Shaping a nanobody against 5-formyltetrahydrofolate cyclo-ligase

The target, 5-formyltetrahydrofolate cyclo-ligase from Rhodohalobacter: MSSTELKSQKKAVRKHFLQVRSNISDQDKNKANQRIFESVIELEQFKSAETIHIYASMEERNEVDTFHLIEYSLEAGKKVLVPVMQKDAKLIHCEIGSINSFEKNSWGVPEPIDQTPAESCNPDVIFVPMVAGDLEKNRIGYGKGYYDRFLKSVSGTKIGLLFEKQLSTKKLPTGPFDVALDLLITENQTIV

The starting nanobody: QVQLQESGGGLVQAGGSLRLSCAAAGRTDSIVIMGWFRQAPGKEREFVGTMLWKSGRPYYADSVKGRFIISRDNAKNTVYLQMNSLKPEDTAVYYCAAYVGGSRRKRSLRYWGQGTQVTVSS

This is the structural model for those sequences.
């Protein structure tokens, strides 16, 4: 499959699952978010993790809520690293000490107030945002390549969070540079 | 290592109120979250509300938001559930839960109470 054909297939899948996600009712999302939270805090890889890496979720994108999990992690004494998008598909990783350490930028994106990069980024667990996942733990993200680069550089457990309806029954289009995850967690199941 | 004791259940008419308590004993110094779940006859246990212990931030199921208020007494390691405007569909066994730990030095563990029956008559 050519690179152009792969990009076109990913774009079509992304559009479809963004629409599917946008149609999930607020009530179903709220219930799903709580069930995902409960599944994560019971996961052995999470329970033993001392450092986690976790995205700050955007409600406007209908992402799985991560702020409950961020607050839990801080209160449980875990070191919490949050990515900040930079130019050229690069991430910096900032340690936060409080849920009050976020503010929304002009596009509504939650970001750490203090964006000093952490001295190191060796998380035990990495939570990965996605638009779609499949049963082989492949993912379709937002198409910018931020996580594909980052995930190659870390050895921690890579966990995808998604609503059940974002789980494809068909194998997702993938290329040689895509990184499959270690686990996917929906409100209904954990895929290992 | 953590023991949970619920109290305050009972029979109440629709529109009434009840207050549940759950006291934690034992090794309580690493409690991260405490709260409430419920199980109606023939249904799965469902989330009602929890509270992060340090911040006091509550989280509620949509079905109880605005009617139920979770609160705490840190000195007594006790969480409360004030249930107002009760409906027959609130009839269930209410379970206290606590989550402890969450660092490599100590695994996170979830503890359950034995449950307390709440019955709301129409």
């Amino acid at each position: 499959m050519s690179s152009t054909e792969l990009k076109s297939q990913k774009k079509a899948v992304r559009k479809h699952f963004l629409q599917v996600r946008s149609n999930i009712s607020d009530q179903d999302k709220n219930k799903a978010n709580q069930r995902i939270f409960e599944s994560v805090i019971e996961l052995e890889q999470f329970k033993s993790a001392e450092t986690i890496h976790i995205y700050a979720s955007m409600e406007e994108r209908n992402e799985v809520d991560t702020f409950h999990l961020i607050e839990y992690s801080l209160e449980a004494g875990k070191k919490v690293l949050v990515p900040v998008m930079q130019k050229d598909a690069k991430l910096i990783h900032c340690e936060i000490g409080s849920i009050n350490s976020f503010e929304k930028n002009s596009w509504g994106v939650p970001e750490p107030i203090d964006q000093t990069p952490a001295e190191s980024c060796n998380p035990d667990v990495i939570f990965v945002p996605m638009v779609a996942g499949d049963l082989e733990k492949n993912r379709i993200g937002y198409g910018k390549g931020y996580y594909d680069r980052f995930l190659k550089s870390v050895s921690g457990t890579k966990i995808g969070l998604l609503f059940e309806k974002q789980l494809s029954t068909k194998k997702l289009p993938t290329g040689p540079f895509d990184v499959a995850l270690d686990l996917l967690i929906t409100e209904n199941q954990t895929i290992v | 290592q953590v023991q949970l004791q619920e109290s305050g259940g009972g029979l109440v008419q629709a529109g009434g109120s009840l207050r549940l308590s759950c006291a934690a004993a034992g090794r309580t110094d690493s409690i991260v979250i405490m709260g409430w779940f419920r199980q109606a006859p023939g249904k799965e246990r469902e989330f009602v509300g929890t509270m992060l212990w340090k911040s006091g931030r509550p989280y509620y199921a949509d079905s109880v938001k605005g009617r139920f208020i979770i609160s705490r007494d840190n000195a007594k390691n006790t969480v409360y559930l004030q249930m107002n405007s009760l409906k027959p569909e609130d009839t269930a066994v209410y379970y206290c839960a606590a989550y402890v730990g969450g660092s490599r030095r100590k695994r996170s563990l979830r503890y359950w109470g034995q449950g307390t029956q709440v019955t709301v008559s129409s």

The site is mostly helical, with one stretch of the target running from Asn30 to Lys47 and another from His68 to Ala76. Several glutamates lie there, alongside Ile41 and Tyr72. All structures and binding effects here are computed, and none is measured.

Numbering is sequential along each chain, with no antibody scheme. Each step makes replacements in the nanobody and is compared with the parent sequence, the best design so far.

Can I order Ser55 to Leu without worrying about losing binding? This CDR2 serine hydrogen bonds to the target's Glu75 through both side chain and backbone. No, predicted binding drops sharply. The variant has no reliable pose, probably because leucine puts a larger, greasy group where a hydroxyl meets a carboxylate.

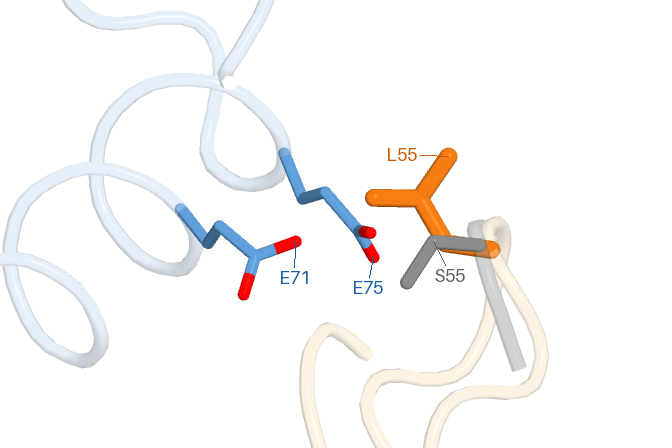
Ser55 to Leu, overlaid on the parent's pose near Glu71 and Glu75, with the old side chain gray, the new one orange and target residues blue. Each close-up shows one of several predicted models, with close polar atoms joined by dashes; the discussion ignores those that don't recur across predictions.

Does Arg104 to Tyr reduce affinity for the target? This CDR3 arginine rests against the target's Glu50. Yes, predicted affinity falls greatly. Tyrosine finds no lasting contact, which suggests that a long, positive side chain suits this acidic neighbor better.

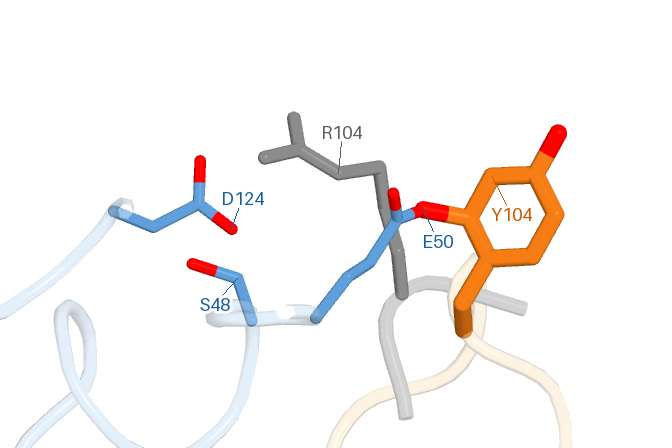
Arg104 to Tyr, with the target's Ser48, Glu50 and Asp124.

Imagine changing only Gly102 to Leu and Arg107 to Gly, both in CDR3. How would affinity compare? Gly102 grazes the target's Lys47, Ala76 and Lys78, while Arg107 forms a salt bridge with the target's Glu44. Predicted affinity is roughly unchanged, so the parent stays. Leu102 only brushes Lys47, but Gly107 hydrogen bonds to it through the backbone. New bonds from the binder's Val100 and Ser108 to the target's Tyr72 and Glu42, respectively, may offset the lost bridge.

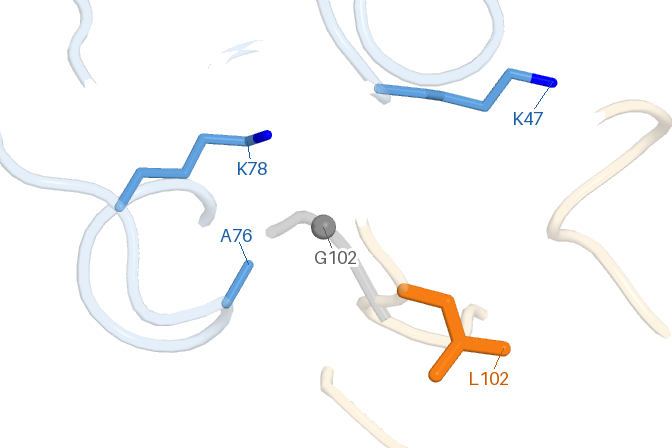
Gly102 to Leu, with the target's Lys47, Ala76 and Lys78.

Do Arg57 to Asn and Arg104 to Glu together favor or disfavor binding? Arg57, in CDR2, forms a salt bridge with the target's Glu71, and Arg104 leans on the target's Glu50. They strongly disfavor predicted binding, and no dependable pose emerges. Removing two positive charges and adding a negative one plausibly suits this acidic surface poorly, though neither replacement can be blamed alone.

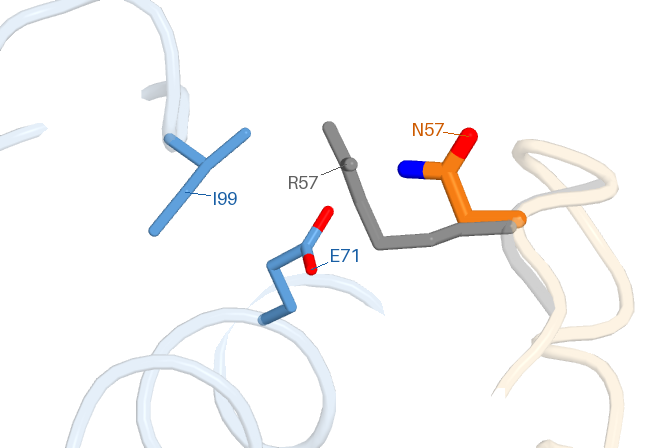
Arg57 to Asn, overlaid on the parent's pose near the target's Glu71 and Ile99.

Can I order Arg104 to Thr and keep binding? The arginine's partner is again the target's Glu50. No, binding is expected to drop. Thr104 makes a backbone-to-backbone hydrogen bond with the target's Ser48, but the binder's Leu52 and Arg110 stop packing on the target's Tyr72 and Glu42, respectively. Every replacement so far at 104 gives up the positive charge, which may be the shared problem.

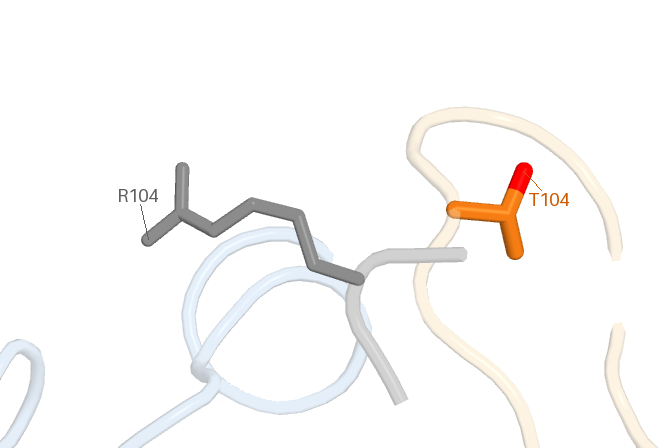
Arg104 to Thr, with the parent overlaid on the new pose and no target residue near enough to draw.

Does pairing Gly101 to Asp with Ser103 to Arg reduce affinity? In CDR3, Gly101 skims the target's Ala76, and Ser103 has no regular partner. Yes, computed affinity goes down. Asp101 still only skims Ala76, while Arg103 hydrogen bonds to the target's backbone at Ala76 and Gly77 and lies against Gly77 and Lys78. These added contacts do not explain the loss.

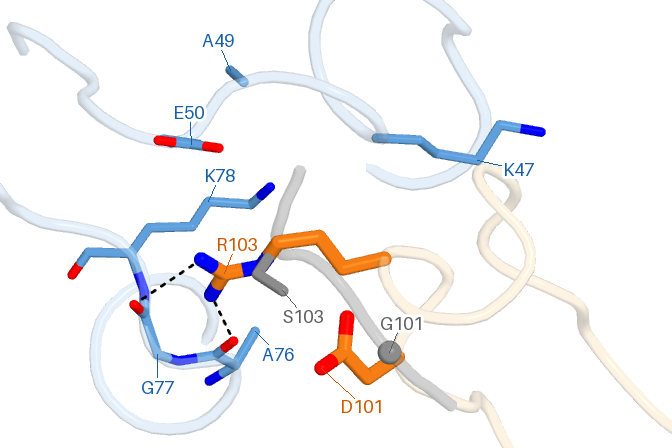
Gly101 to Asp and Ser103 to Arg, with target residues including Ala76, Gly77 and Lys78.

Suppose the only difference is Ser108 to Gln. How would affinity compare? This CDR3 serine makes glancing contact with the target's Lys47 and Tyr72. Predicted affinity is higher, and the variant becomes the parent sequence. Gln108 has no consistent partner in this model, and the binder's Arg110 stops packing on the target's Glu42, so the contacts leave the gain unexplained.

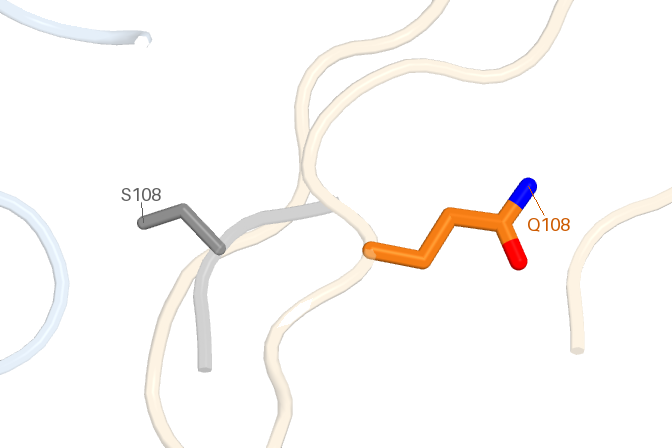
Ser108 to Gln, with the parent overlaid on the new pose and no target residue near enough to draw.

What do Leu52 to Phe and Gly101 to Asn do for binding? Leu52, in CDR2, sits against the target's Glu71, Tyr72 and Glu75, while Gly101 now has no stable contact. They favor predicted binding, and both are carried forward. Phe52 keeps leucine's partners and also reaches the target's His68. Asn101 packs on the target's Ala76 and hydrogen bonds to its backbone. The binder's Tyr59 and Tyr99 also gain hydrogen bonds to the target's Glu71 and Glu42, respectively. The broader ring and the new amide could each contribute.

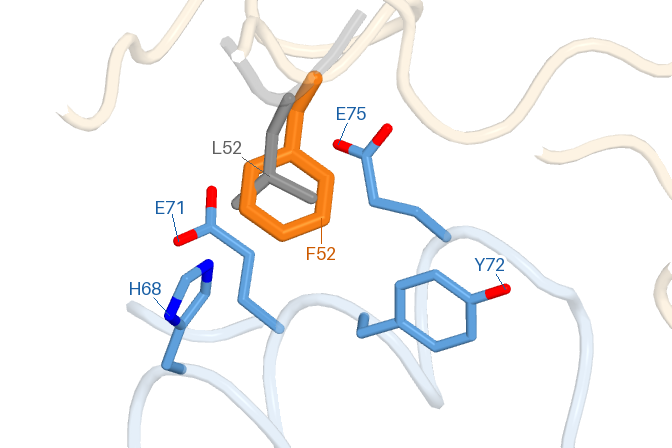
Leu52 to Phe, with the target's His68, Glu71, Tyr72 and Glu75.

Can I safely order Lys54 to Asn with Arg57 to Lys? Lys54, in CDR2, lies against the target's Glu75 and bonds to it through the backbone, while Arg57 pairs with the target's Glu71. No, modelled binding drops steeply, with no trustworthy pose. Losing the charge at 54 or arginine's reach at 57 might unsettle the loop, but the effects cannot be separated.

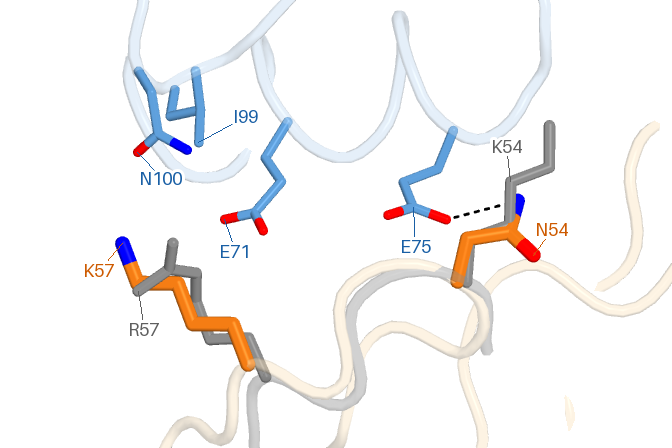
Lys54 to Asn and Arg57 to Lys, with the target's Glu71, Glu75, Ile99 and Asn100.

Does combining Phe52 to Gln with Lys106 to Trp reduce affinity? Phe52 covers the target's His68, Glu71, Tyr72 and Glu75, whereas Lys106, in CDR3, just brushes the target's Lys47. Yes, predicted affinity is far lower, and the pose is uncertain. Polar glutamine may pack poorly where leucine and phenylalanine both fit, though the bulky tryptophan could also interfere.

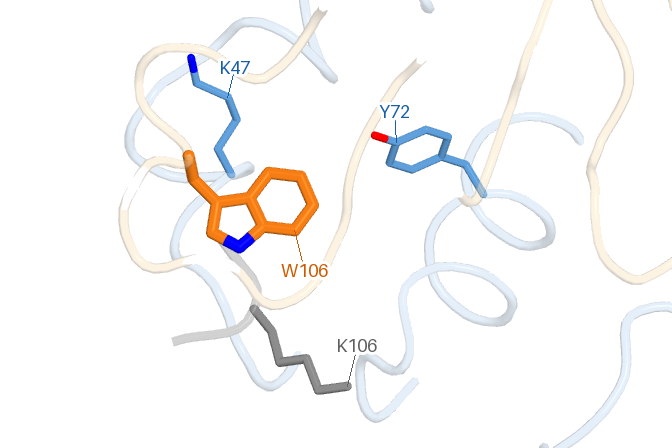
Lys106 to Trp, overlaid on the parent's pose near the target's Lys47 and Tyr72.

Picture the parent with just Arg57 to Asn and Tyr99 to Glu. How would affinity compare? Arg57 has its salt bridge to the target's Glu71. Tyr99, in CDR3, contacts the target's Ile41 and Tyr72 and hydrogen bonds to its Glu42. Predicted affinity is comparable, and the parent is kept. Asn57 holds Glu71 with a hydrogen bond. Glu99 keeps the packing but bonds to Tyr72, and the binder's Arg110 moves its salt bridge from the target's Glu42 to Glu38. Asn57 is thus tolerable here, which casts more suspicion on Arg104 to Glu in the earlier pair, although Glu99 may be compensating.

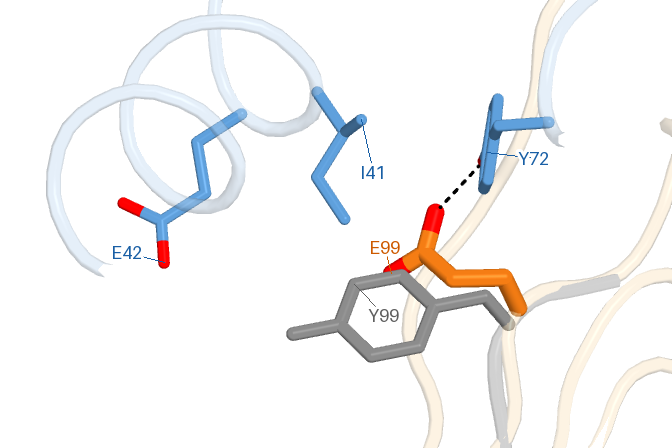
Tyr99 to Glu, with the target's Ile41, Glu42 and Tyr72.

Do Ser55 to Asn and Arg57 to Leu favor binding or disfavor it? Ser55 now hydrogen bonds to the target's Glu71 and Glu75, and Arg57 pairs with Glu71. They heavily disfavor computed binding. Asn55 bonds only to Glu71, and Leu57 rests on the target's Ile99. The pose shifts, costing the binder's Tyr59 its bond to Glu71 and bringing the binder's Asp62 near the target's like-charged Asp26. CDR2's hold on the two glutamates probably helps set the whole orientation.

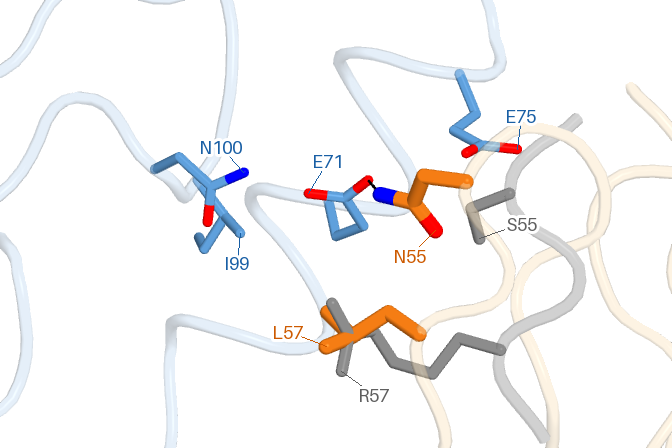
Ser55 to Asn and Arg57 to Leu, with the target's Glu71, Glu75, Ile99 and Asn100.

Can I order Ile33 to Leu plus Tyr99 to Asp without losing binding? Ile33, in CDR1, touches the target's Phe37 and Tyr72, while Tyr99 meets the target's Ile41, Glu42 and Tyr72. Yes, binding is predicted to improve, and this becomes the parent sequence. Leu33 touches only Tyr72, and Asp99 packs on that tyrosine and hydrogen bonds to it. The binder's Arg110 again switches to the target's Glu38. A short carboxylate may suit the tyrosine hydroxyl, but Glu99 makes a similar bond without a net gain, and Leu33 may share the credit.

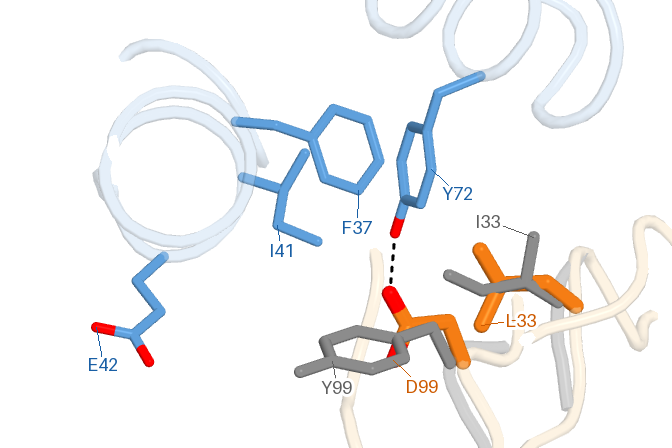
Ile33 to Leu and Tyr99 to Asp, with the target's Phe37, Ile41, Glu42 and Tyr72.

Does Lys54 to Glu with Tyr59 to Asn reduce affinity? In CDR2, the backbone of Lys54 bonds to the target's Glu75, while Tyr59 lies on the target's His68 and bonds to its Glu71. Yes, predicted affinity falls a long way, and no convincing pose is found. Glu54 may be repelled by Glu75, and asparagine may be too short to do tyrosine's two jobs.

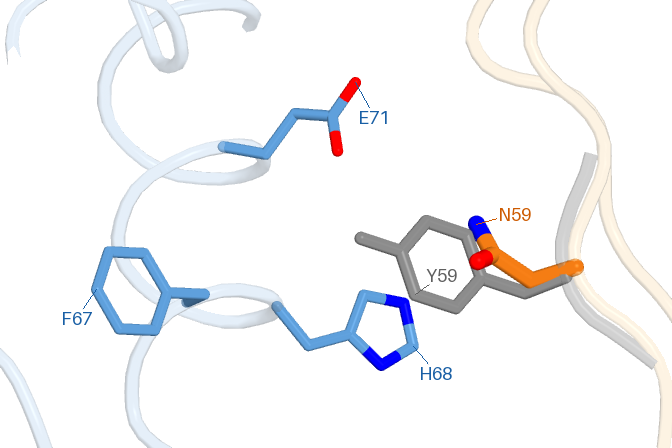
Tyr59 to Asn, overlaid on the parent's pose near the target's Phe67, His68 and Glu71.

Consider a version differing only by Ser55 to Glu and Lys106 to Gly. How would affinity compare? Ser55 bonds to the target's Glu71 and Glu75, and Lys106 grazes the target's Lys47. Predicted affinity is much lower. Glu55 keeps the backbone bond to Glu75 but loses serine's side-chain bonds and puts two negative charges close together. Gly106 only brushes the target's Lys47 and Lys78. Repulsion at 55 is the likelier cause, though it is not isolated.

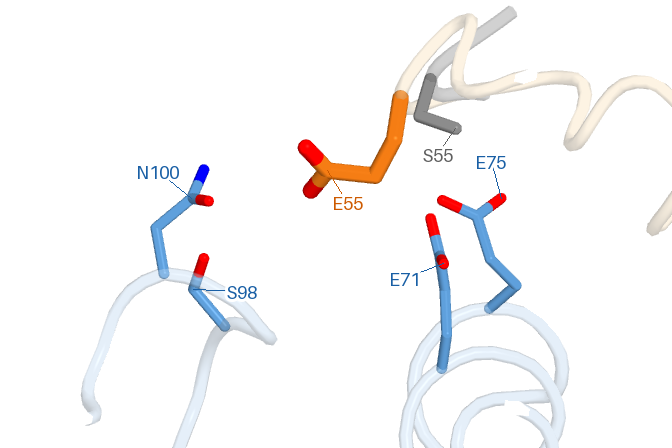
Ser55 to Glu, with the target's Glu71, Glu75, Ser98 and Asn100.

The best design overall carries Ile33 to Leu, Leu52 to Phe, Tyr99 to Asp, Gly101 to Asn and Ser108 to Gln. It is predicted to bind far better than the start, with a confidently modelled interface in which Gln108 now packs on the target's Tyr72 and Ala76 and hydrogen bonds to its Lys78.

Its sequence: QVQLQESGGGLVQAGGSLRLSCAAAGRTDSIVLMGWFRQAPGKEREFVGTMFWKSGRPYYADSVKGRFIISRDNAKNTVYLQMNSLKPEDTAVYYCAADVNGSRRKRQLRYWGQGTQVTVSS

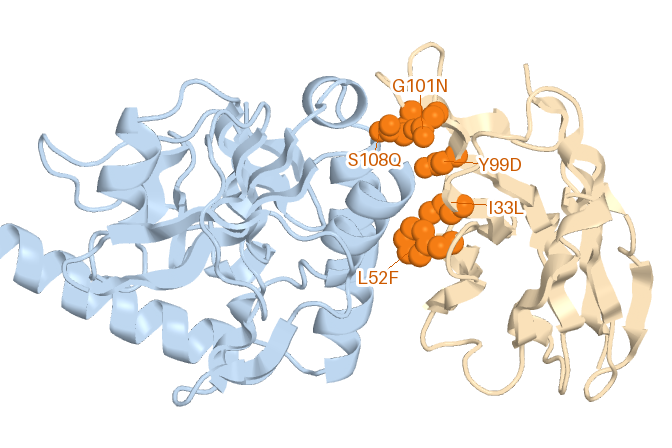
The final complex, with the target pale blue, the binder pale orange and the replaced side chains as orange spheres.

What does this target want from a binder? At its Glu71 and Glu75, the predictions favor CDR2 with a small hydroxyl at 55, positive Lys54 and Arg57, and aromatic rings at 52 and 59 that also reach the target's His68. Around the target's Tyr72 and Ala76, they favor hydrophobic Val32 and Leu33 with hydrogen-bonding Asp99, Asn101 and Gln108, although only Gln108 is tested alone.

The predictions also favor keeping Arg104. The binder's Arg110 and Arg107 pair with the target's Glu38 and Glu44, though the latter bridge appears replaceable. Untested framework residues complete the interface: the binder's Phe37, Glu44, Phe47 and Asp62 meet the target's Glu38, Arg35, Gln34 and Asn30, respectively.

The changes to avoid, judging partly from paired replacements, are larger side chains at 55, acids at 54, 55 or 104, a greasy residue at 57, and smaller polar residues at 52 or 59.